Client: The target is a carboxymuconolactone decarboxylase-like domain-containing protein from Clostridia: MPNFPPFVQALEKRDPELYEAVTKVIEVAMKPGALDEKTKVFICLALDAYIGSERGVMALAKRARELGATEEELKEVLRIPYYVSGSRPLISANNAFAEQD

The starting binder is a nanobody: QVQLQESGGGLVQAGGSLRLSCAASGNLSSAASMGWYRQAPGKEREFVAGIDSGLKPYYADSVKGRFTISRDNAKNTVYLQMNSLKPEDTAVYYCAVTYMGGSGYGDLFRYWGQGTQVTVSS

Backbone model:
């Protein structure tokens, strides 16, 4: 049997149908493929920064460095969630000045 | 539960070589990465090398060119060939299995072995 993290592994007895589905999603999403592990870590890092998970960001930044990420790469990855989350108020704010033209 | 069994540590002269191995109990998911960390007395545990199930290796700068990691997916076993050993490589070496995923609780989960001592004498 594959060994998964405890919160997934606990499902094996409690809800075996969900366990089979969840473990399949994990393998499909996270096994090495067209994207290497470093790139997948960058995606997870940006998602956790967007969600606001402090523990997740700390752990994923450390993992990214283990996989050879540079400080410049980490800075670039983390700018994306800031920009994406900040675009909506900037777009809306322009309406306050629409009549000045 | 995952259990990890390291072997191959010991005492060696500077410039020498050792080969570590680590077997995981049961079958590992293809989402799991395996690797080696080390801890010298009075220092924090540090990454040495890792390898994913697609056999792509990663190395810390301090060991690149001297250490080679490999993995046998059929045996759930990871190996670390350590060449050109230096006194600075003296540490307890730990095998690790790493999963990514699990939002909200830290997106990294890791199983650790008990460790094997490597001592490099000058």
């Amino acid at each position: 049997m594959p060994n998964f993290p405890p919160f997934v592994q606990a499902l094996e007895k409690r809800d075996p149908e969900l366990y089979e589905a969840v473990t399949k999603v994990i393998e499909v999403a996270m096994k090495p493929g067209a994207l290497d592990e470093k790139t997948k870590v960058f995606i997870c890092l940006a998602l956790d920064a967007y969600i606001g998970s402090e523990r997740g960001v700390m752990a994923l930044a450390k993992r990214a460095r283990e996989l050879g990420a540079t400080e410049e790469e980490l800075k670039e990855v983390l700018r994306i969630p800031y920009y994406v989350s900040g675009s909506r108020p900037l777009i809306s704010a322009n309406n306050a000045f629409a009549e000045q033209d | 539960q995952v259990q990890l069994q390291e072997s191959g540590g010991g005492l060696v002269q500077a410039g020498g070589s050792l080969r570590l191995s680590c077997a995981a109990s049961g079958n590992l998911s293809s989402a799991a990465s395996m690797g080696w960390y080390r801890q010298a007395p009075g220092k924090e545990r540090e990454f040495v090398a890792g390898i994913d199930s697609g056999l792509k290796p990663y190395y810390a700068d301090s060991v690149k060119g001297r250490f080679t990691i490999s993995r046998d997916n059929a045996k759930n076993t990871v190996y670390l060939q350590m060449n050109s050993l230096k006194p600075e490589d003296t540490a307890v070496y730990y095998c690790a299995v790493t999963y990514m995923g699990g939002s909200g609780y830290g997106d990294l989960f890791r199983y650790w072995g008990q460790g094997t001592q490597v001592t490099v004498s000058s």

Where do they meet?

Consultant: At the target's N-terminal stretch, the loop around Pro32, and helical surfaces bearing Met30, Glu37, Arg63 and Glu66. Numbering is sequential along each chain, not an antibody scheme. Every structure and binding effect here is computed, not measured.

Client: Each step edits the parent sequence, the best binder so far. Binder Tyr58 rests against target Glu37 and Leu67, and Phe109 against Pro5 and Pro6. Is binding impaired by Tyr58→Asp + Phe109→His?

Consultant: Yes, severely, the predictions say. No reliable complex emerges. Asp may be repelled by Glu37, and His is a more polar partner for the prolines.

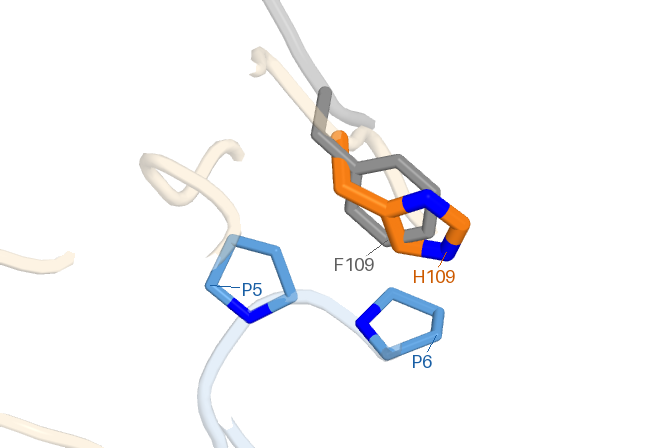
Phe109→His overlaid on the parent's pose near Pro5 and Pro6, with the old side chain gray, the new one orange and target residues blue. Throughout, dashed lines are the polar contacts of just the one model drawn; some don't hold up in repeat predictions, and the text doesn't count them.

Client: Binder Thr98 lies against target Arg63, while Gly102 grazes Phe7. State whether Thr98→Ser + Gly102→Val is favourable or unfavourable.

Consultant: Unfavourable, as modelled, and the binder's placement becomes uncertain. Ser loses a methyl group and branched Val may constrain the loop, but either could be responsible.

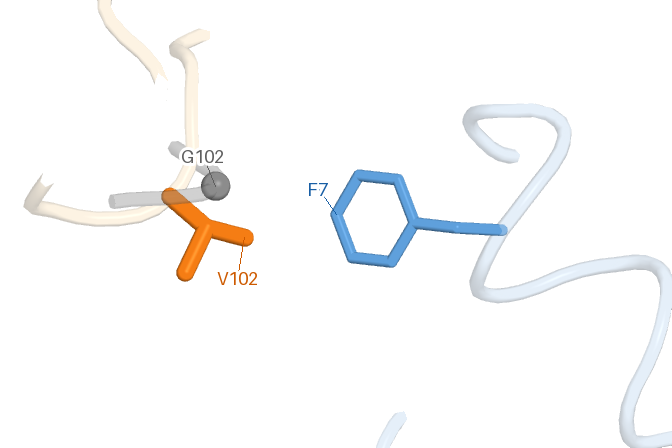
Gly102→Val beside target Phe7.

Client: Back to Tyr58, against target Glu37 and Leu67, and Gly102, near Phe7. How does Tyr58→Glu + Gly102→Val affect recognition?

Consultant: Predicted recognition suffers badly, with no trustworthy binding mode. The previous step shares Val102 but falls less, which suggests an added cost from placing an acid beside Glu37.

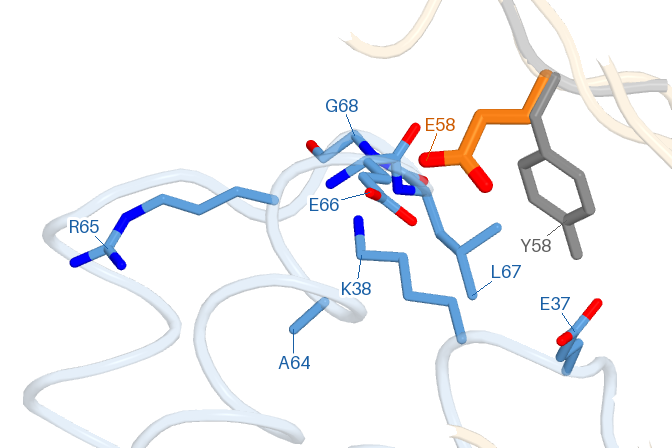
Tyr58→Glu overlaid on the parent's pose near target Glu37 and Leu67.

Client: Binder Asp52 touches target Pro32, close to the similarly charged Glu37. Met100 contacts Met30 and Val41. Any binding penalty from Asp52→Leu + Met100→Leu?

Consultant: Yes, a large predicted penalty, and no dependable structure. Removing a repulsion is not enough here. Perhaps branched Leu cannot fit where flexible Met does.

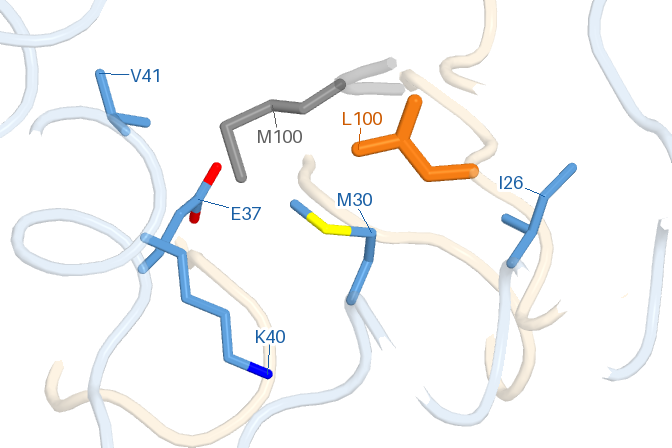
Met100→Leu overlaid on the parent's pose near target Met30 and Val41.

Client: Binder Ala31 touches target Met30, and Asp107 sits against Leu60, near Asp48. Does Ala31→Ile + Asp107→Ser give better affinity than the parent sequence?

Consultant: Yes, better predicted affinity, so this becomes the parent sequence. Ile31 reaches target Phe4, Ile26 and Glu27 as well as Met30. Ser107 keeps Leu60 and hydrogen-bonds to Asp48. More nonpolar contact and relief of acid–acid repulsion could both contribute.

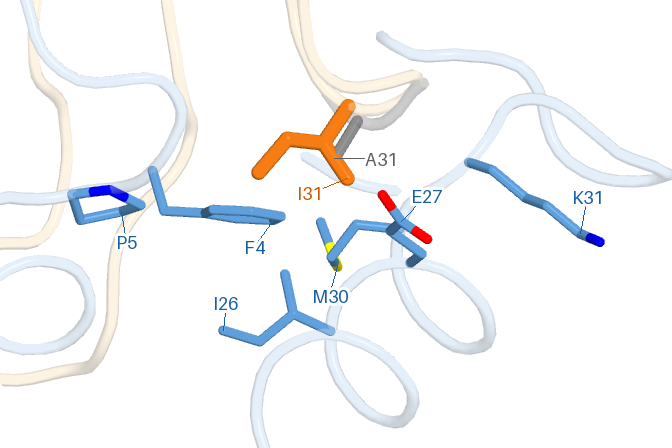
Ala31→Ile among target Phe4, Ile26, Glu27 and Met30.

Client: Binder Leu108 meets target Ala59 and Arg63, and Phe109 covers Pro5 and Pro6. Is binding impaired by Leu108→Val + Phe109→Tyr?

Consultant: No, predicted binding is preserved, and the parent sequence stays. Val108 keeps Ala59 and trades Arg63 for Leu60, while Tyr109 still covers both prolines. These conservative swaps seem to offer equivalent surfaces.

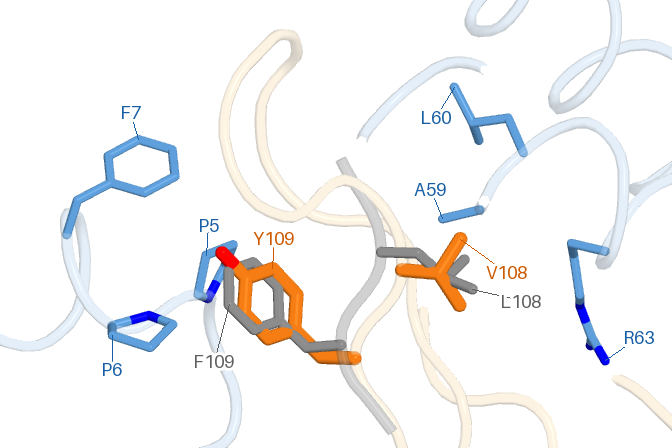
Leu108→Val + Phe109→Tyr near target Pro5, Pro6, Ala59 and Leu60.

Client: Thr98 touches target Arg63. Binder Tyr99 leans on Asn3 and hydrogen-bonds to the backbone of Pro2 and Asn3. Is Thr98→Ala + Tyr99→Asn favourable or unfavourable?

Consultant: Strongly unfavourable in the prediction, leaving no clear docking position. Both side chains shrink, and Asn is probably too short to reproduce tyrosine's hydrogen bonds.

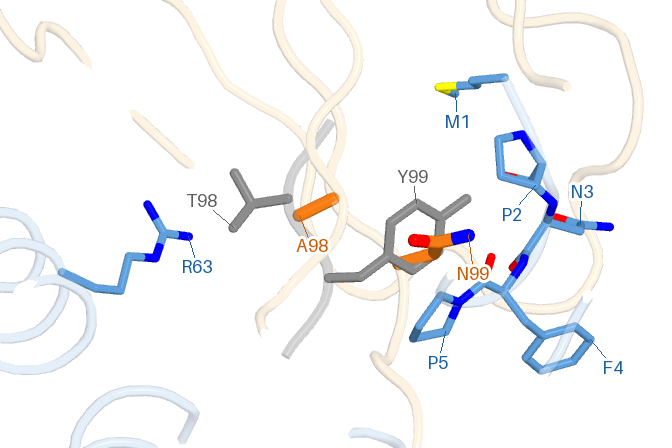
Thr98→Ala + Tyr99→Asn overlaid on the parent's pose near target Pro2, Asn3 and Arg63.

Client: Binder Gly106 has no lasting contact, while Ser107 bonds to target Asp48 and touches Leu60. What does Gly106→Leu + Ser107→Ile do to recognition?

Consultant: Modelled recognition drops sharply, and the arrangement is unresolved. Ile cannot supply the hydroxyl for Asp48, and the loop may need glycine's flexibility at 106.

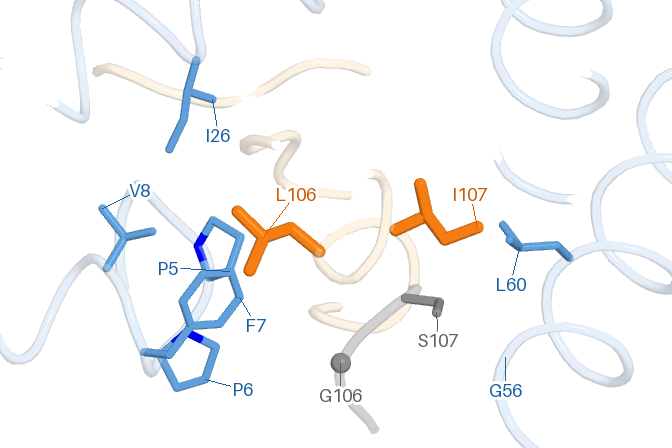
Gly106→Leu + Ser107→Ile overlaid on the parent's pose near target Phe7 and Leu60.

Client: Tyr99 bonds to the target's N-terminal backbone, and Gly102 skims Phe7. Any penalty from Tyr99→Ile + Gly102→Arg?

Consultant: Yes, a heavy predicted one, without a credible complex. Ile has no side-chain hydrogen bond to offer, and Arg's charge may suit the nonpolar surroundings of Phe7 poorly.

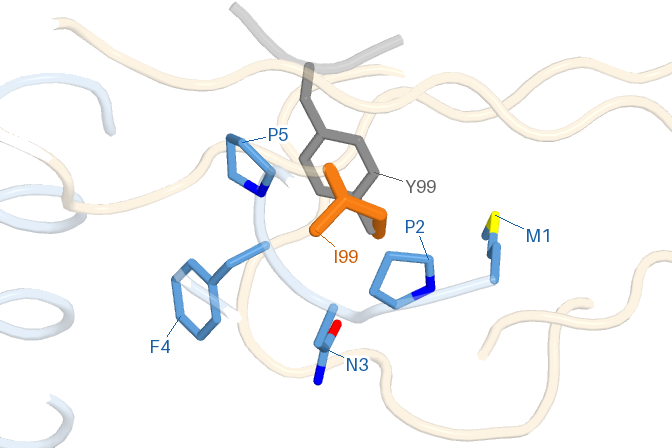
Tyr99→Ile overlaid on the parent's pose near target Pro2 and Asn3.

Client: With Tyr99 at target Pro2 and Asn3, and Phe109 on Pro5 and Pro6, does Tyr99→Lys + Phe109→Tyr improve affinity?

Consultant: No, expected affinity is far poorer, and the binder finds no definite position. Tyr109 is tolerated alongside Val108, so Lys99 is the likelier culprit. Its flexible chain probably cannot replace a rigid ring.

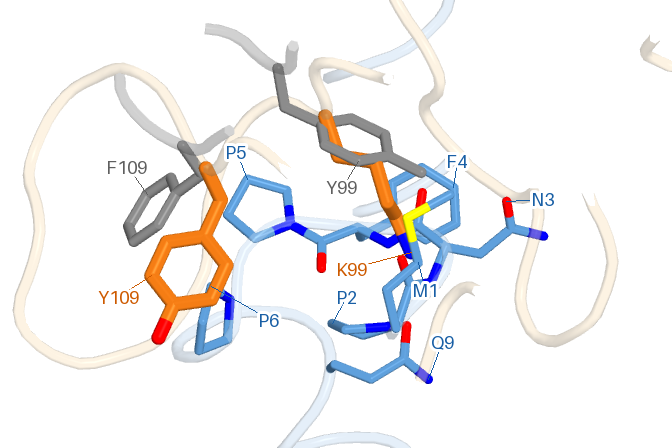
Tyr99→Lys + Phe109→Tyr overlaid on the parent's pose along target Met1 to Pro6.

Client: Tyr58 now bonds to target Glu37's backbone, besides touching Glu37 and Leu67. Tyr99 still holds Pro2 and Asn3. Is binding impaired by Tyr58→Asn + Tyr99→Arg?

Consultant: Yes, predicted binding is greatly impaired, with no convincing fit. Neutral Asn avoids the repulsion an acid would face, so the missing rings may be what matters. Neither tyrosine is ever replaced alone, however.

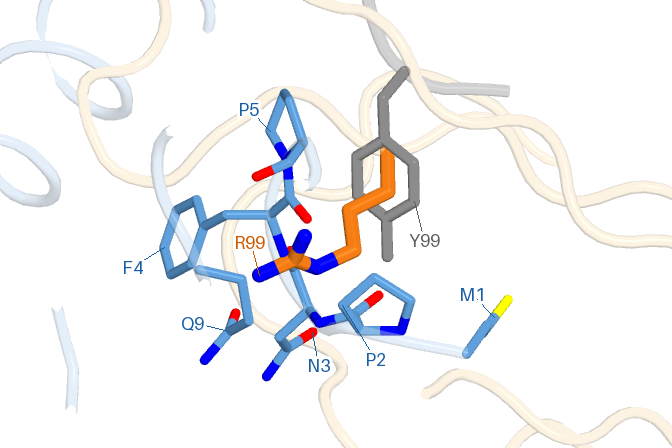
Tyr99→Arg overlaid on the parent's pose near target Pro2, Asn3 and Phe4.

Client: Binder Ser29 contacts target Asn3 and Phe4, bonding to Asn3 through its own backbone. Ser103 brushes Asp48 and Ile51. Is Ser29→Val + Ser103→Glu favourable or unfavourable?

Consultant: Very unfavourable by prediction, and the complex is poorly defined. Glu103 would bring negative charge toward Asp48, while Val29 might crowd the target's N-terminal stretch.

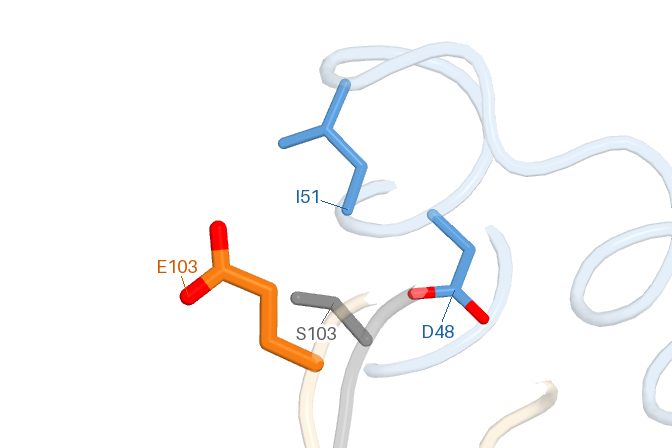
Ser103→Glu beside target Asp48 and Ile51.

Client: Binder Asn27's backbone bonds to target Asn3, and Ser33 hydrogen-bonds to Glu37 and Arg63. Help me understand how Asn27→Ser + Ser33→Arg affects recognition.

Consultant: Predicted recognition suffers. Arg33 gains a salt bridge with Glu37 and a bond to Met30's backbone, but approaches the positive Lys40 and loses the Arg63 bond. Ser27 hardly reaches Asn3, and binder Tyr37 also loses its bond to Arg63. The losses apparently outweigh the salt bridge.

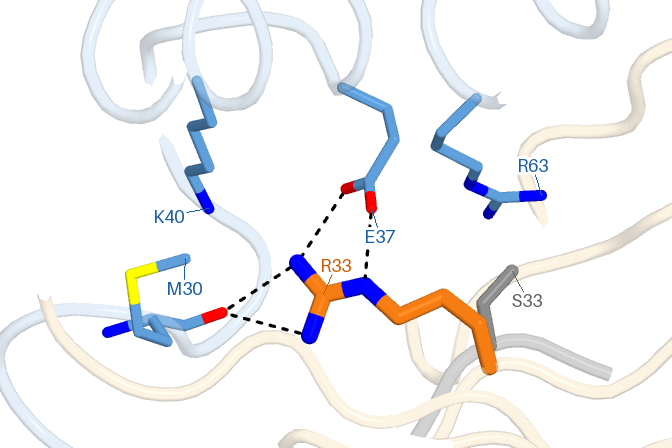
Ser33→Arg among target Met30, Glu37, Lys40 and Arg63.

Client: Ile31 nestles among target Phe4, Ile26, Glu27 and Met30, and Ser107 pairs with Asp48. Any penalty from Ile31→Arg + Ser107→Arg?

Consultant: Yes, a steep computed penalty, with no settled geometry. Although acids lie near both positions, arginine may be too bulky for these partly nonpolar spots.

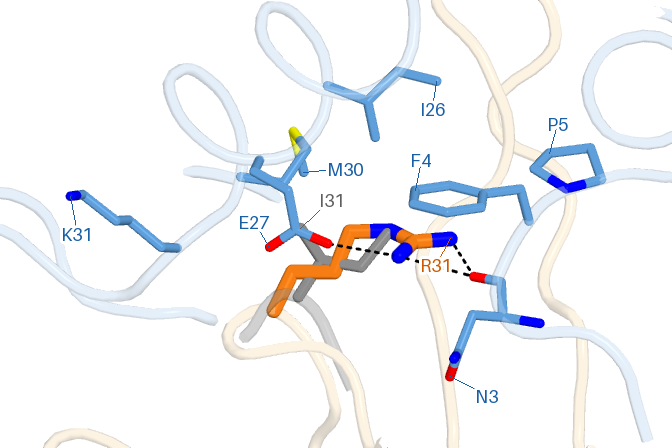
Ile31→Arg among target Phe4, Ile26, Glu27 and Met30.

Client: Ser33 links target Glu37 and Arg63, while Gly106 makes no steady contact. Does Ser33→Ala + Gly106→Glu give better affinity?

Consultant: No, much poorer predicted affinity, and the docking is doubtful. Ala removes the linking hydroxyl. Contacts cannot explain any effect at 106, though loop shape might.

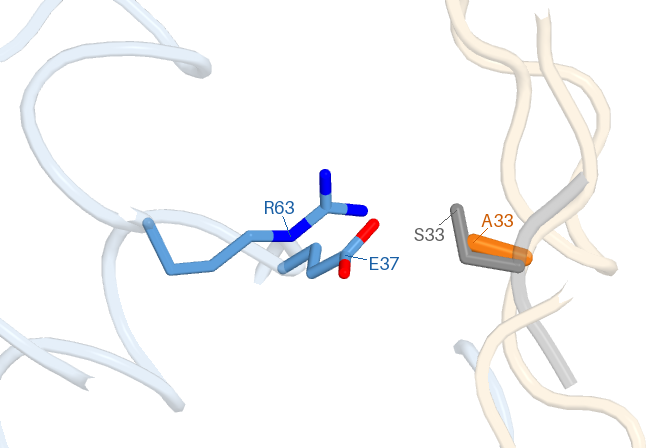
Ser33→Ala overlaid on the parent's pose near target Glu37 and Arg63.

Client: Ile31 touches target Phe4, Ile26, Glu27 and Met30, and Gly102 only just reaches Phe7. Is binding impaired by Ile31→Ala + Gly102→Phe?

Consultant: Not at all; predicted binding is enhanced, making this the parent sequence. Ala31 retains Ile26 and Met30, while Phe102 settles against Pro5, Phe7 and Ile26. Binder Tyr105 also gains contact with Phe7. A flat ring may suit this nonpolar patch better than Val or Arg, and since both edited positions touch Ile26, shrinking 31 may make room for it.

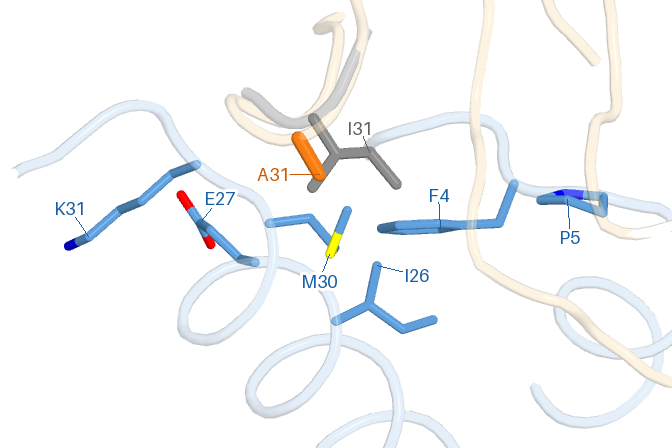
Ile31→Ala among target Phe4, Ile26, Glu27 and Met30.

Client: Binder Ser30 lightly touches target Glu27, Lys31 and Pro32, and Leu108 lies against Ala59 and Arg63. Is Ser30→Arg + Leu108→Val favourable or unfavourable?

Consultant: Favourable, as predicted, and both edits carry forward. Arg30 lies along Glu27 and Lys31, and its backbone hydrogen-bonds to Glu27. Val108 contacts Ala59 and Leu60. Arginine's longer reach may outweigh repulsion from Lys31. Val108 looks neutral when paired with Tyr109, which points toward Arg30 without isolating it.

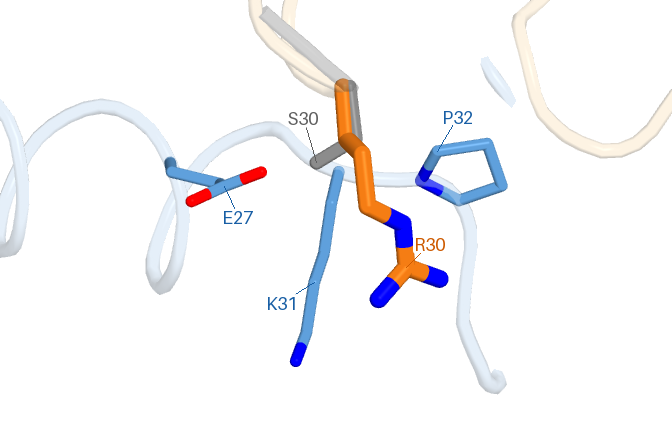
Ser30→Arg beside target Glu27, Lys31 and Pro32.

Client: Which design is best overall?

Consultant: This last one: QVQLQESGGGLVQAGGSLRLSCAASGNLSRAASMGWYRQAPGKEREFVAGIDSGLKPYYADSVKGRFTISRDNAKNTVYLQMNSLKPEDTAVYYCAVTYMGFSGYGSVFRYWGQGTQVTVSS

It carries Ser30→Arg + Gly102→Phe + Asp107→Ser + Leu108→Val, with Ala31 restored. Its predicted binding is far better than the start's, though confidence in the interface is only moderate.

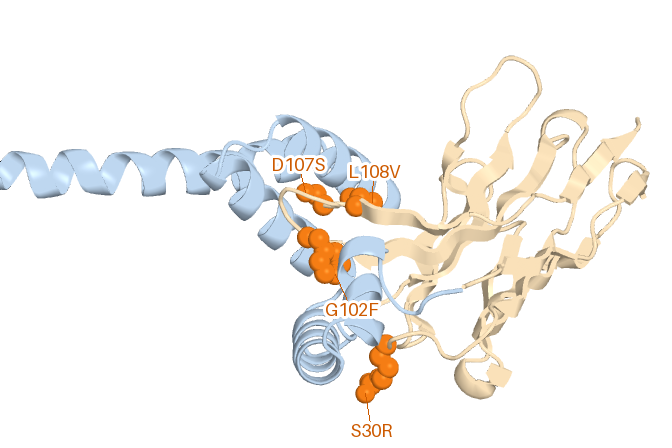
The final complex, target pale blue and binder pale orange, with side chains that differ from the start as orange spheres.

Client: What does this target want from a binder?

Consultant: The predictions favour aromatic rings on the target's N-terminal stretch: binder Tyr99 at Asn3 to Pro5, Phe102 at Pro5, Phe7, Val8 and Ile26, and Phe or Tyr at 109 on the prolines. They favour keeping Tyr58 against target Glu37 and Leu67, and Met100 against Met30 and Val41. Unedited binder Tyr37, Phe47 and Arg110 hold target Glu66 throughout.

Small hydroxyl side chains suit the target's acids, with binder Ser33 at Glu37, and Ser103 and Ser107 at Asp48. Positions 31 and 108 suit nonpolar residues, with Ala at 31 alongside Phe102, while position 30 accommodates Arg.

The predictions discourage adding acids near target Glu37 or Asp48, replacing binder Tyr58, Tyr99 or Gly106, and putting Arg at 31, 33, 102 or 107. Because every step pairs two edits, these single-position preferences remain inferences.